Mutations in a minibinder against nitrogen regulatory protein P-II 1

The target is P-II 1 from Bacillota, a member of a family of signalling proteins that regulate nitrogen metabolism. Its site comprises a helix, the exposed edge of a neighbouring β-strand and the C-terminal tail.

Target sequence: MKKVEAIIRPEKLREVIEALRTINVTGFTVTQAQGRGQQKNTTGVYRGKSYTVNLHHKIKIEIVVSNHKVQETIQTLIRTAQTGEMGDGKIFVSTIEEMYNIRTGEPDETIDELM

Starting binder, 74 residues: DDDDDDDEDLRPFFIRLVRDNPGEDNIVALRFTPTSKKTGTGTLTYVIAAGDTYTKDATIEDVYDIIDDWLALQ

Modelled complex:
């Protein structure tokens, strides 16, 4: 199994979710992230001091997929999330050695479900 | 072949929605169980931060509206 983590623009989230559903990726976690990454900094002035604050919101999507599905998932994320501009985000892929369902205590071969 | 998926797979589709300090009535997870991919109808089960779970008839557009509303939260 592979874990796919995508950092994307918030305004792309709906299109990404729709596309993931179309390729039968059926479960993922979406996190609102306030990062200090290489996204554009917000610059403002408060009480006469200039501040640069890296508060630009990004969305993190975490997906676990079978090995044969990982390339389709990556290409779907790129196709739907890219604009061609700086700040489009990144995709990280890692191998999952083992996954366990906490409710059952058993090894898990299926992506986590809400219930 | 992109258009032959209408009658393939009606598996539940689930999303966890994570943010700092959700209000008690904010949705934090949902599952949509389609009855027709063509019409987008199905059953929506969702959980709010207070821990309560709700189930209703819905469409996939209701799921996307929840996502849009979640993105708009501060």
């Amino acid at each position: 199994m592979k874990k796919v983590e995508a950092i994307i623009r918030p305004e792309k989230l709906r299109e990404v979710i729709e596309a993931l559903r179309t390729i039968n990726v059926t479960g993922f976690t979406v996190t609102q992230a306030q990062g200090r990454g290489q996204q554009k900094n917000t610059t403002g002035v408060y009480r006469g001091k200039s501040y640069t604050v890296n508060l630009h919101h990004k969305i993190k999507i975490e997906i676990v997929v079978s090995n044969h599905k990982v390339q389709e998932t990556i290409q779907t994320l790129i196709r739907t999330a890219q604009t061609g501009e700086m700040g489009d985000g990144k995709i990280f892929v890692s191998t999952i050695e083992e996954m366990y369902n906490i409710r059952t205590g058993e090894p898990d071969e299926t992506i986590d479900e809400l219930m | 072949d992109d258009d032959d998926d209408d009658d393939e797979d009606l598996r539940p589709f689930f999303i966890r929605l994570v943010r700092d300090n959700p209000g008690e009535d904010n949705i934090v997870a949902l599952r949509f169980t389609p009855t027709s991919k063509k019409t987008g109808t199905g059953t929506l089960t969702y959980v709010i931060a207070a821990g309560d779970t709700y189930t209703k008839d819905a469409t996939i557009e209701d799921v996307y509206d929840i996502i849009d509303d979640w993105l708009a939260l501060q």

The binder's first strand pairs with target residues Thr26 to Gln32, and its second helix lies against the target helix. All structures and binding outcomes here are computed, not measured. Mutations always refer to the binder, and each candidate is made from and compared with the incumbent, the best design so far.

1. Leu17→Phe and Leu30→Ile alter residues that graze target Val30 and Leu114, respectively. The variant is predicted to show essentially unchanged binding, and the incumbent stays. Phe17 rests more fully on target Val30, but binder Phe13 loses target Ile17, so gain and loss may cancel.

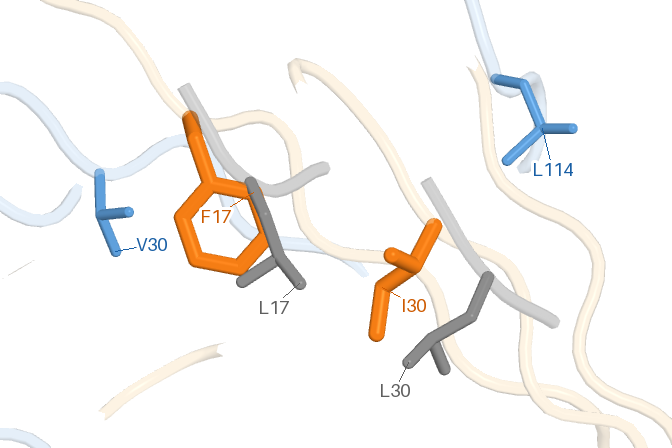
Leu17→Phe and Leu30→Ile by target Val30 and Leu114, with old side chains gray, new ones orange and target residues blue. Only one of the repeated predictions is pictured each time, with dashes for its possible hydrogen bonds; the text goes by what most predictions agree on, which may be fewer bonds.

2. Lys37→Arg changes a loop residue without steady target contact. Trp70→Lys replaces a ring lying against target Leu13, Val30, Thr31, Gln32 and Ile59, with a backbone hydrogen bond to Gln32. With these mutations, the binder is expected to bind far worse. Neither new residue holds a contact, probably because position 37 is remote and a slender, charged lysine cannot fill the largely nonpolar tryptophan site.

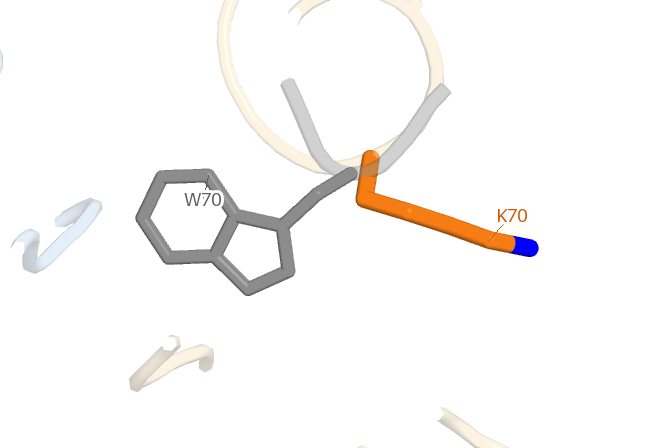
Trp70→Lys, with the old binder laid onto the new pose and no target residue near enough to draw.

3. Glu61→Arg removes a salt bridge to target Arg14, and Leu71→Glu replaces a side chain touching target Pro10, Leu13 and Ile59. The variant shows about the same predicted binding and is not kept. Arg61 puts like charge near target Arg14, while Glu71 retains Pro10 and Leu13. New contacts from binder Leu17 to target Val30 and binder Tyr64 to target Ile17 may compensate.

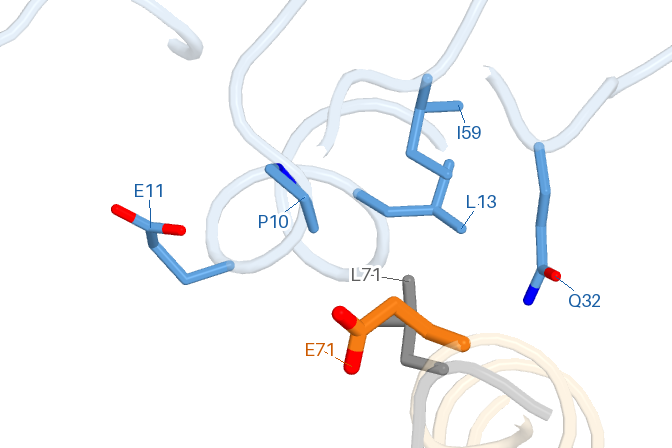
Leu71→Glu among target Pro10, Glu11, Leu13, Gln32 and Ile59.

4. Val18→Ile, Ala29→Pro, Leu30→Met and Ile67→Leu are combined. Val18 pairs with the backbone of target Val30 and Gln32, Ala29 and Leu30 lie by target Leu114, and Ile67 meets target Leu13 and Ile17. Predicted binding is greatly reduced, and no reliable complex emerges. Proline lacks an amide hydrogen and may disrupt the binder's second strand, although its effect is not isolated.

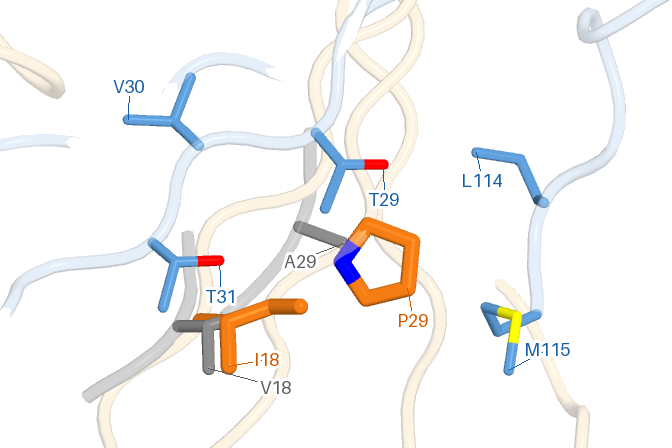
Val18→Ile and Ala29→Pro with target Thr29, Val30, Thr31, Leu114 and Met115.

5. Arg19→Leu alters a contact with target Gln32, and Tyr64→Phe a ring against target Arg14 and Glu18. If both are made, the binder should bind about equally well in the model, so the incumbent stands. Phe64 adds target Ile17, suggesting that the hydroxyl is dispensable. Leu19 loses its contact, and binder Val18 its backbone bond to target Gln32.

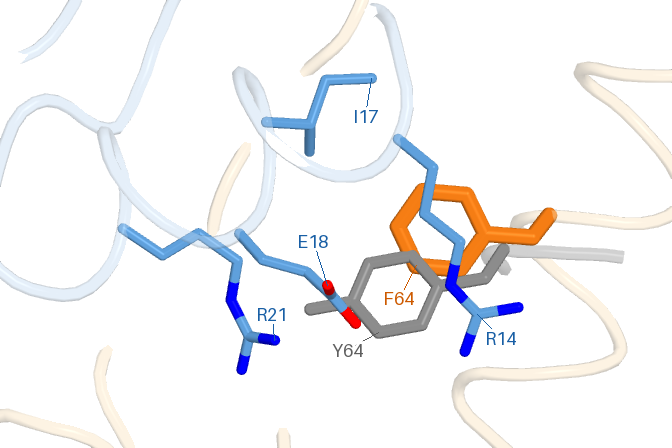
Tyr64→Phe beside target Arg14, Ile17, Glu18 and Arg21.

6. Asp5→Glu, at a position without steady contact, accompanies Arg19→Ser, Ile60→Tyr and Glu61→Pro, whose original residues meet target Gln32, Arg21 and Arg14, respectively. The variant shows poorer predicted binding. Tyr60 still meets target Arg21, but Ser19 and Pro61 lose their partners. Since the salt bridge was expendable in candidate 3, proline's strain on the helix is a plausible contributor.

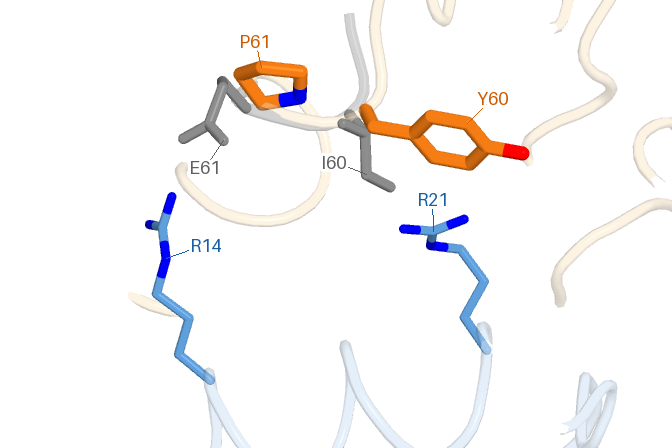
Ile60→Tyr and Glu61→Pro near target Arg14 and Arg21.

7. Phe14→Tyr changes a residue that pairs with target Thr26 and Phe28 and rests against Asp112 and Glu113. Leu71→Val shortens the side chain on target Pro10, Leu13 and Ile59. The variant is predicted to show improved binding and becomes the incumbent. Tyr14 adds a hydrogen bond to the backbone of target Asp112 and reaches Leu114, while Val71 gives up Ile59. Either a better-held tail or a better-seated helix could explain the gain.

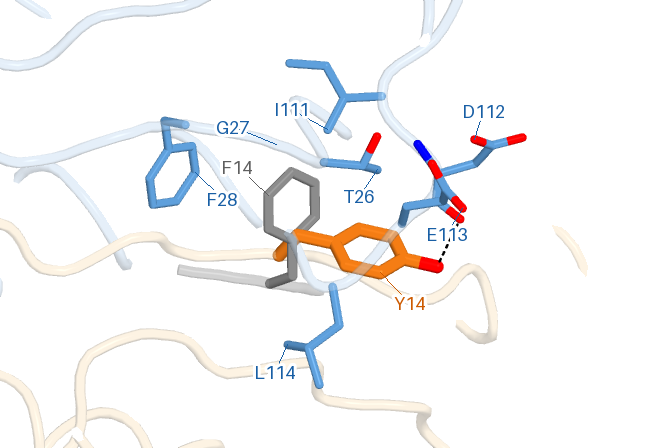
Phe14→Tyr with target Thr26 to Phe28 and Ile111 to Leu114.

8. Glu8→Ile, Phe32→Arg, Leu73→Val and Gln74→Ala are combined. Glu8 touches target Asn24, Phe32 has no steady target contact, and Leu73 and Gln74 brush target Gln32 and His57. With these mutations, the binder is expected to bind far worse. No dependable placement is found; arginine in place of an aromatic strand residue may destabilise the binder's own fold.

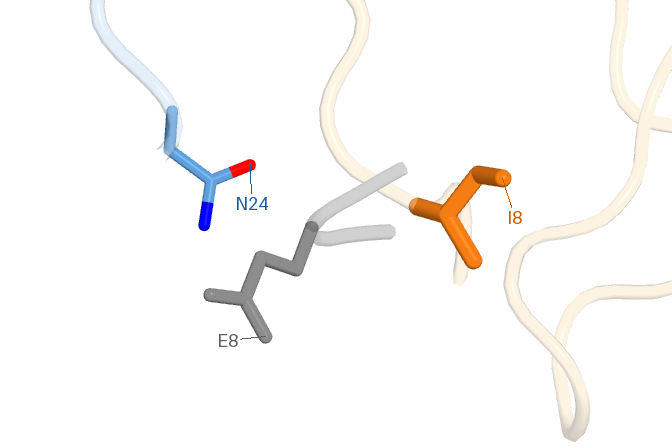
Glu8→Ile near target Asn24, with the variant laid onto the earlier design's pose.

9. Arg11→Lys alters a hydrogen-bond partner of target Asn24, and Phe13→Met a ring against target Arg21, Thr26 and Phe28. The variant shows better predicted binding, and both mutations are carried forward. Lys11 bonds to the backbone of target Asn24, Met13 trades Phe28 for Ile17, and binder Pro12 gains a backbone bond to target Thr26. Flexible methionine may let this end of the strand settle closer, though the mutations are not separated.

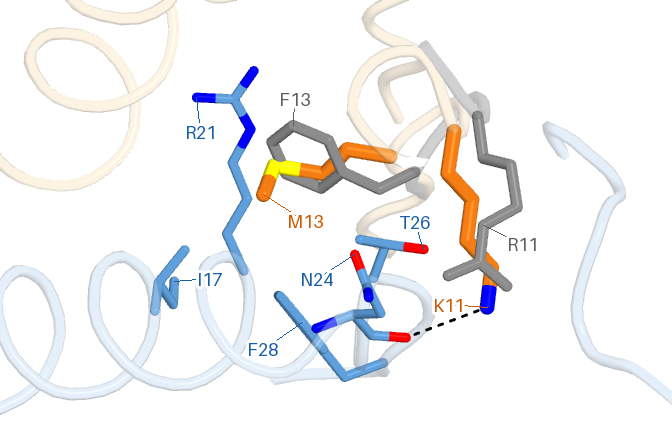
Phe13→Met and Arg11→Lys with target Ile17, Arg21, Asn24, Thr26 and Phe28.

10. Met13→Gln and Tyr64→Ala replace residues that both touch target Ile17, with Met13 also on Arg21 and Thr26, and Tyr64 on Arg14 and Glu18. Predicted binding to the target is greatly reduced. Gln13 only skims its neighbours, Ala64 retains just target Arg14, and binder Asp65 loses its salt bridge to that arginine. Stripping nonpolar cover from the target helix is the likely cost.

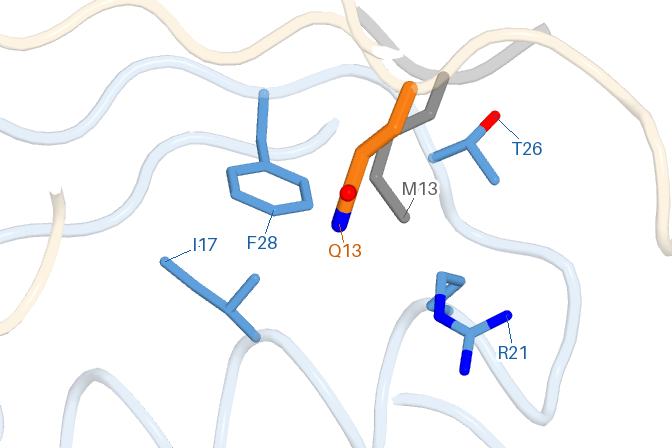
Met13→Gln facing target Ile17, Arg21, Thr26 and Phe28.

11. Glu8→Gln and Asp9→Glu change loop residues, the first grazing target Asn24 and the second lacking steady contact. If both are made, the binder is expected to bind about equally well, and the incumbent remains. Gln8 rests on target Asn24 and Glu9 brushes Arg21, contacts probably too peripheral to matter.

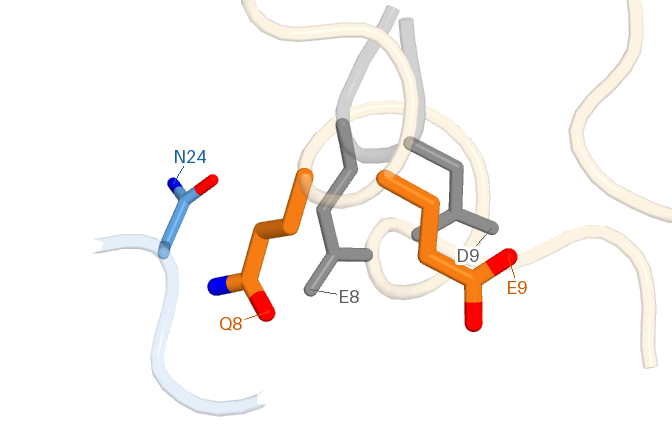
Glu8→Gln and Asp9→Glu near target Asn24.

12. Leu17→Val shortens a side chain on target Val30, and Gln74→Asn one that skims target Gln34. The variant shows much poorer predicted binding. Asn74 meets target Gln32, but Val17 scarcely reaches Val30, and binder Lys11 and Tyr14 lose their bonds to target Asn24 and Asp112. The shorter residue at 17 may unsettle the whole strand.

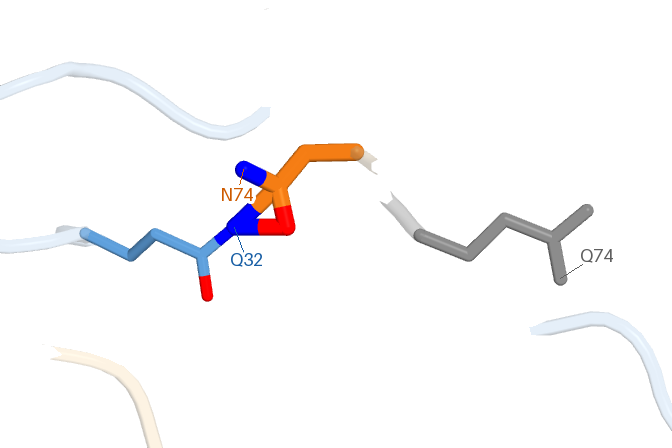
Gln74→Asn beside target Gln32, with the old binder laid onto the new pose.

13. Glu8→Asp, Arg19→Gln, Asp20→Lys and Val71→Leu are combined. Glu8 grazes target Asn24, Arg19 touches Gln32, Asp20 skims Gln34 and Gly35, and Val71 meets Pro10 and Leu13. The variant is predicted to show reduced binding. Leu71 regains target Ile59, but Gln19 and Lys20 make no steady contact, and binder Val18 and Trp70 lose their backbone bonds to target Gln32, suggesting that this end of the interface loosens.

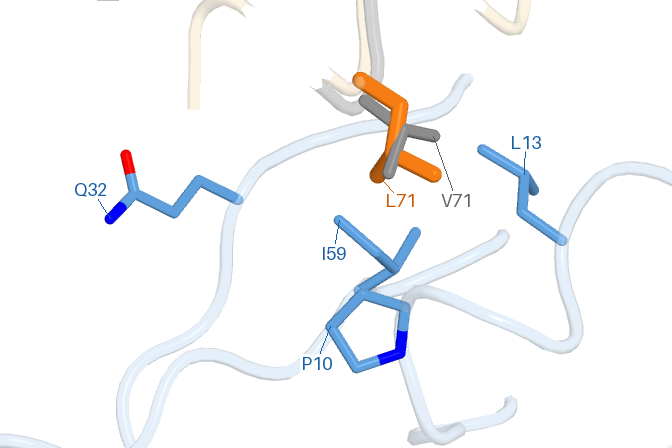
Val71→Leu among target Pro10, Leu13, Gln32 and Ile59.

14. Tyr14→Asn removes the ring against target Asp112 and Glu113. It comes with Glu8→Thr, Asp20→Trp and Ile60→Tyr, at positions by target Asn24, Gln34 and Arg21, respectively. With these mutations, the binder is expected to bind worse. Thr8 and Trp20 hold no contact, and Tyr60 keeps target Arg21. Asn14 preserves strand pairing but loses target Glu113 and the bond to Asp112, probably weakening the hold on the tail.

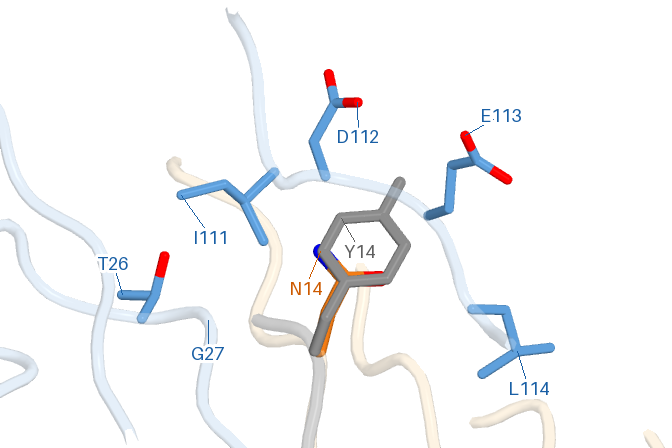
Tyr14→Asn with target Thr26, Gly27 and Ile111 to Leu114.

15. Tyr14→Phe deletes the hydroxyl bonded to target Asp112, and Asn26→Ser changes a loop residue without steady contact. The variant shows practically unchanged predicted binding and is not adopted. Phe14 lies against target Asp112, Glu113 and Leu114. The ring thus seems to matter more than the hydrogen bond, and Val71 may have contributed to the gain in candidate 7.

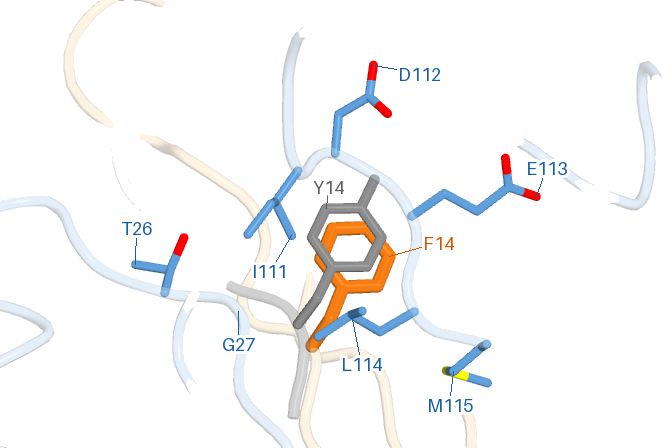
Tyr14→Phe with target Thr26, Gly27 and Ile111 to Met115.

16. Ile15→Val, Ala29→Leu, Leu73→Tyr and Gln74→Arg are combined. Ile15 meets target Ile17 and Phe28, Ala29 touches Met115, and the terminal pair lie lightly by Gln34. Predicted binding to the target is reduced. Val15 only brushes target Phe28 and Val30, and the other new residues hold no contact. Lost nonpolar packing, both beside the strand and at the tail, is a likely cause.

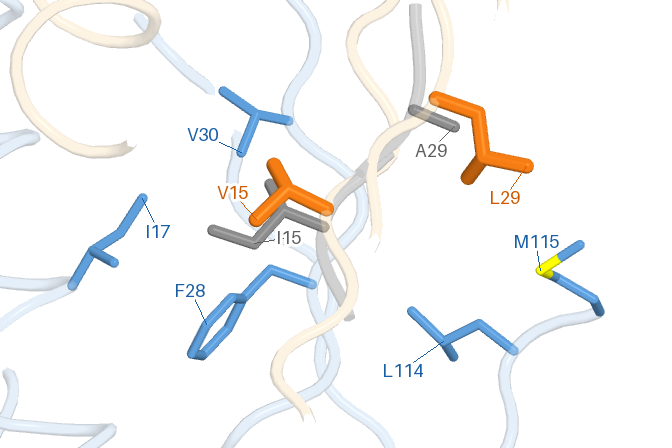
Ile15→Val and Ala29→Leu with target Ile17, Phe28, Val30, Leu114 and Met115.

17. Arg19→Val and Val28→Leu replace residues touching target Gln32 and Met115, respectively. If both are made, the binder is expected to bind worse. Val19 loses its contact, Leu28 only grazes target Met115, and binder Val18 and Trp70 again lose their backbone bonds to target Gln32. Because candidate 5 tolerated the loss of Arg19, the bond from Trp70 or the tail contact may make the difference.

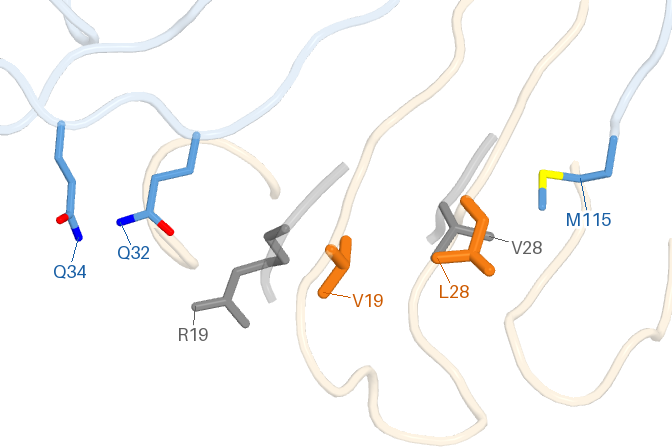
Arg19→Val and Val28→Leu near target Gln32, Gln34 and Met115.

18. Tyr14→Gly removes the side chain on target Asp112 and Glu113, while Leu17→Tyr enlarges the one on target Val30. The variant shows poorer predicted binding. Tyr17 keeps Val30 and hydrogen-bonds to target Gln32, but Gly14 retains only its strand pairing. Glycine cannot cover the tail and favours strands poorly, which probably outweighs the new bond.

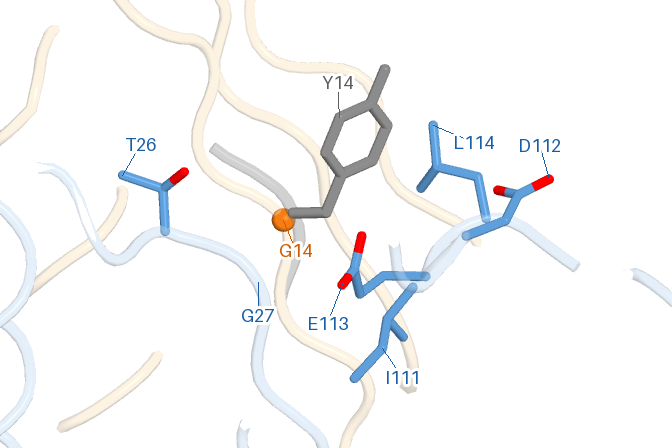
Tyr14→Gly with target Thr26, Gly27 and Ile111 to Leu114.

19. Val18→Ile, Asp20→Gln, Asn26→Glu and Ile67→Leu are combined. Val18 pairs with target Val30 and Gln32 and touches Thr31, Asp20 skims Gln34 and Gly35, Asn26 has no steady contact, and Ile67 meets Leu13 and Ile17. The variant is predicted to show improved binding and becomes the incumbent. Ile18 keeps the pairing and adds target Thr29, Leu67 keeps both helix contacts, and Gln20 and Glu26 hold none. The larger strand residue may help, though nothing isolates it. Ile18 and Leu67 also appeared in candidate 4, which strengthens the suspicion of Pro29 there.

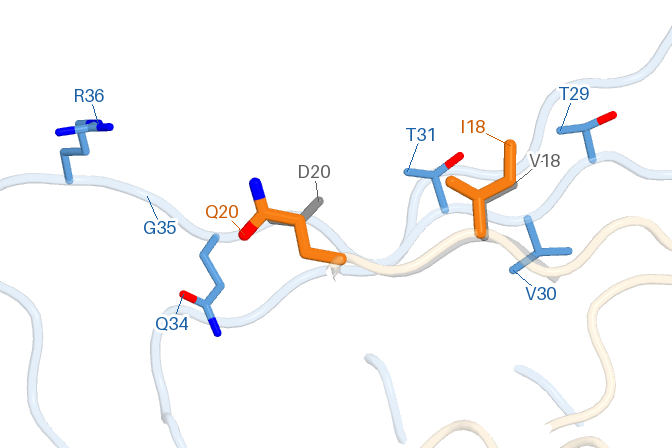
Val18→Ile and Asp20→Gln with target Thr29 to Thr31 and Gln34 to Arg36.

Candidate 19 is the best design overall, with a confidently modelled interface and far better predicted binding than the start. It carries Arg11→Lys, Phe13→Met, Phe14→Tyr, Val18→Ile, Asp20→Gln, Asn26→Glu, Ile67→Leu and Leu71→Val.

Final binder: DDDDDDDEDLKPMYIRLIRQNPGEDEIVALRFTPTSKKTGTGTLTYVIAAGDTYTKDATIEDVYDILDDWVALQ

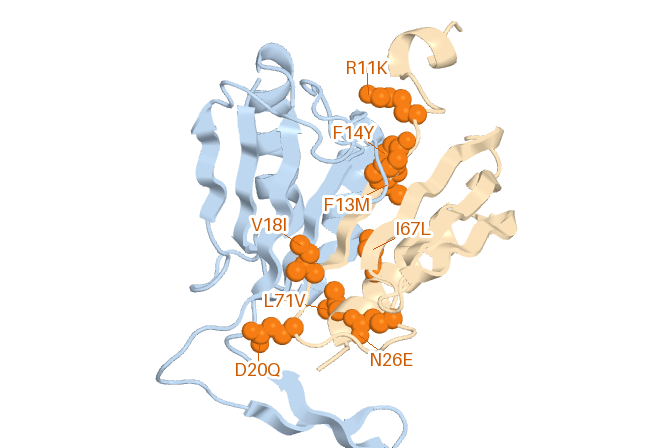
The final complex, with the target pale blue, the binder pale orange and side chains that differ from the start as orange spheres.

For this target, the predictions favor a binder strand whose residues 14, 16 and 18 pair with the backbone of target Thr26, Phe28, Val30 and Gln32. Along it, they favor methionine at 13, an aromatic ring at 14 against the target's tail, isoleucine at 15 and 18, and a nonpolar residue at least as large as leucine at 17. On the binder helix, they favor an aromatic at 64, an aliphatic residue at 67 over target Leu13 and Ile17, tryptophan at 70 and a compact valine at 71. Acidic residues at 61, 65 and 68 complement target Arg14, although the charge at 61 appears negotiable.

Predicted losses accompany shrinking the hydrophobic contacts or making them polar at binder positions 13, 14, 15, 17, 64 and 70, enlarging residues 28 and 29 beside the tail, and placing proline at 29 or 61. Because every candidate combines mutations, these preferences remain inferences.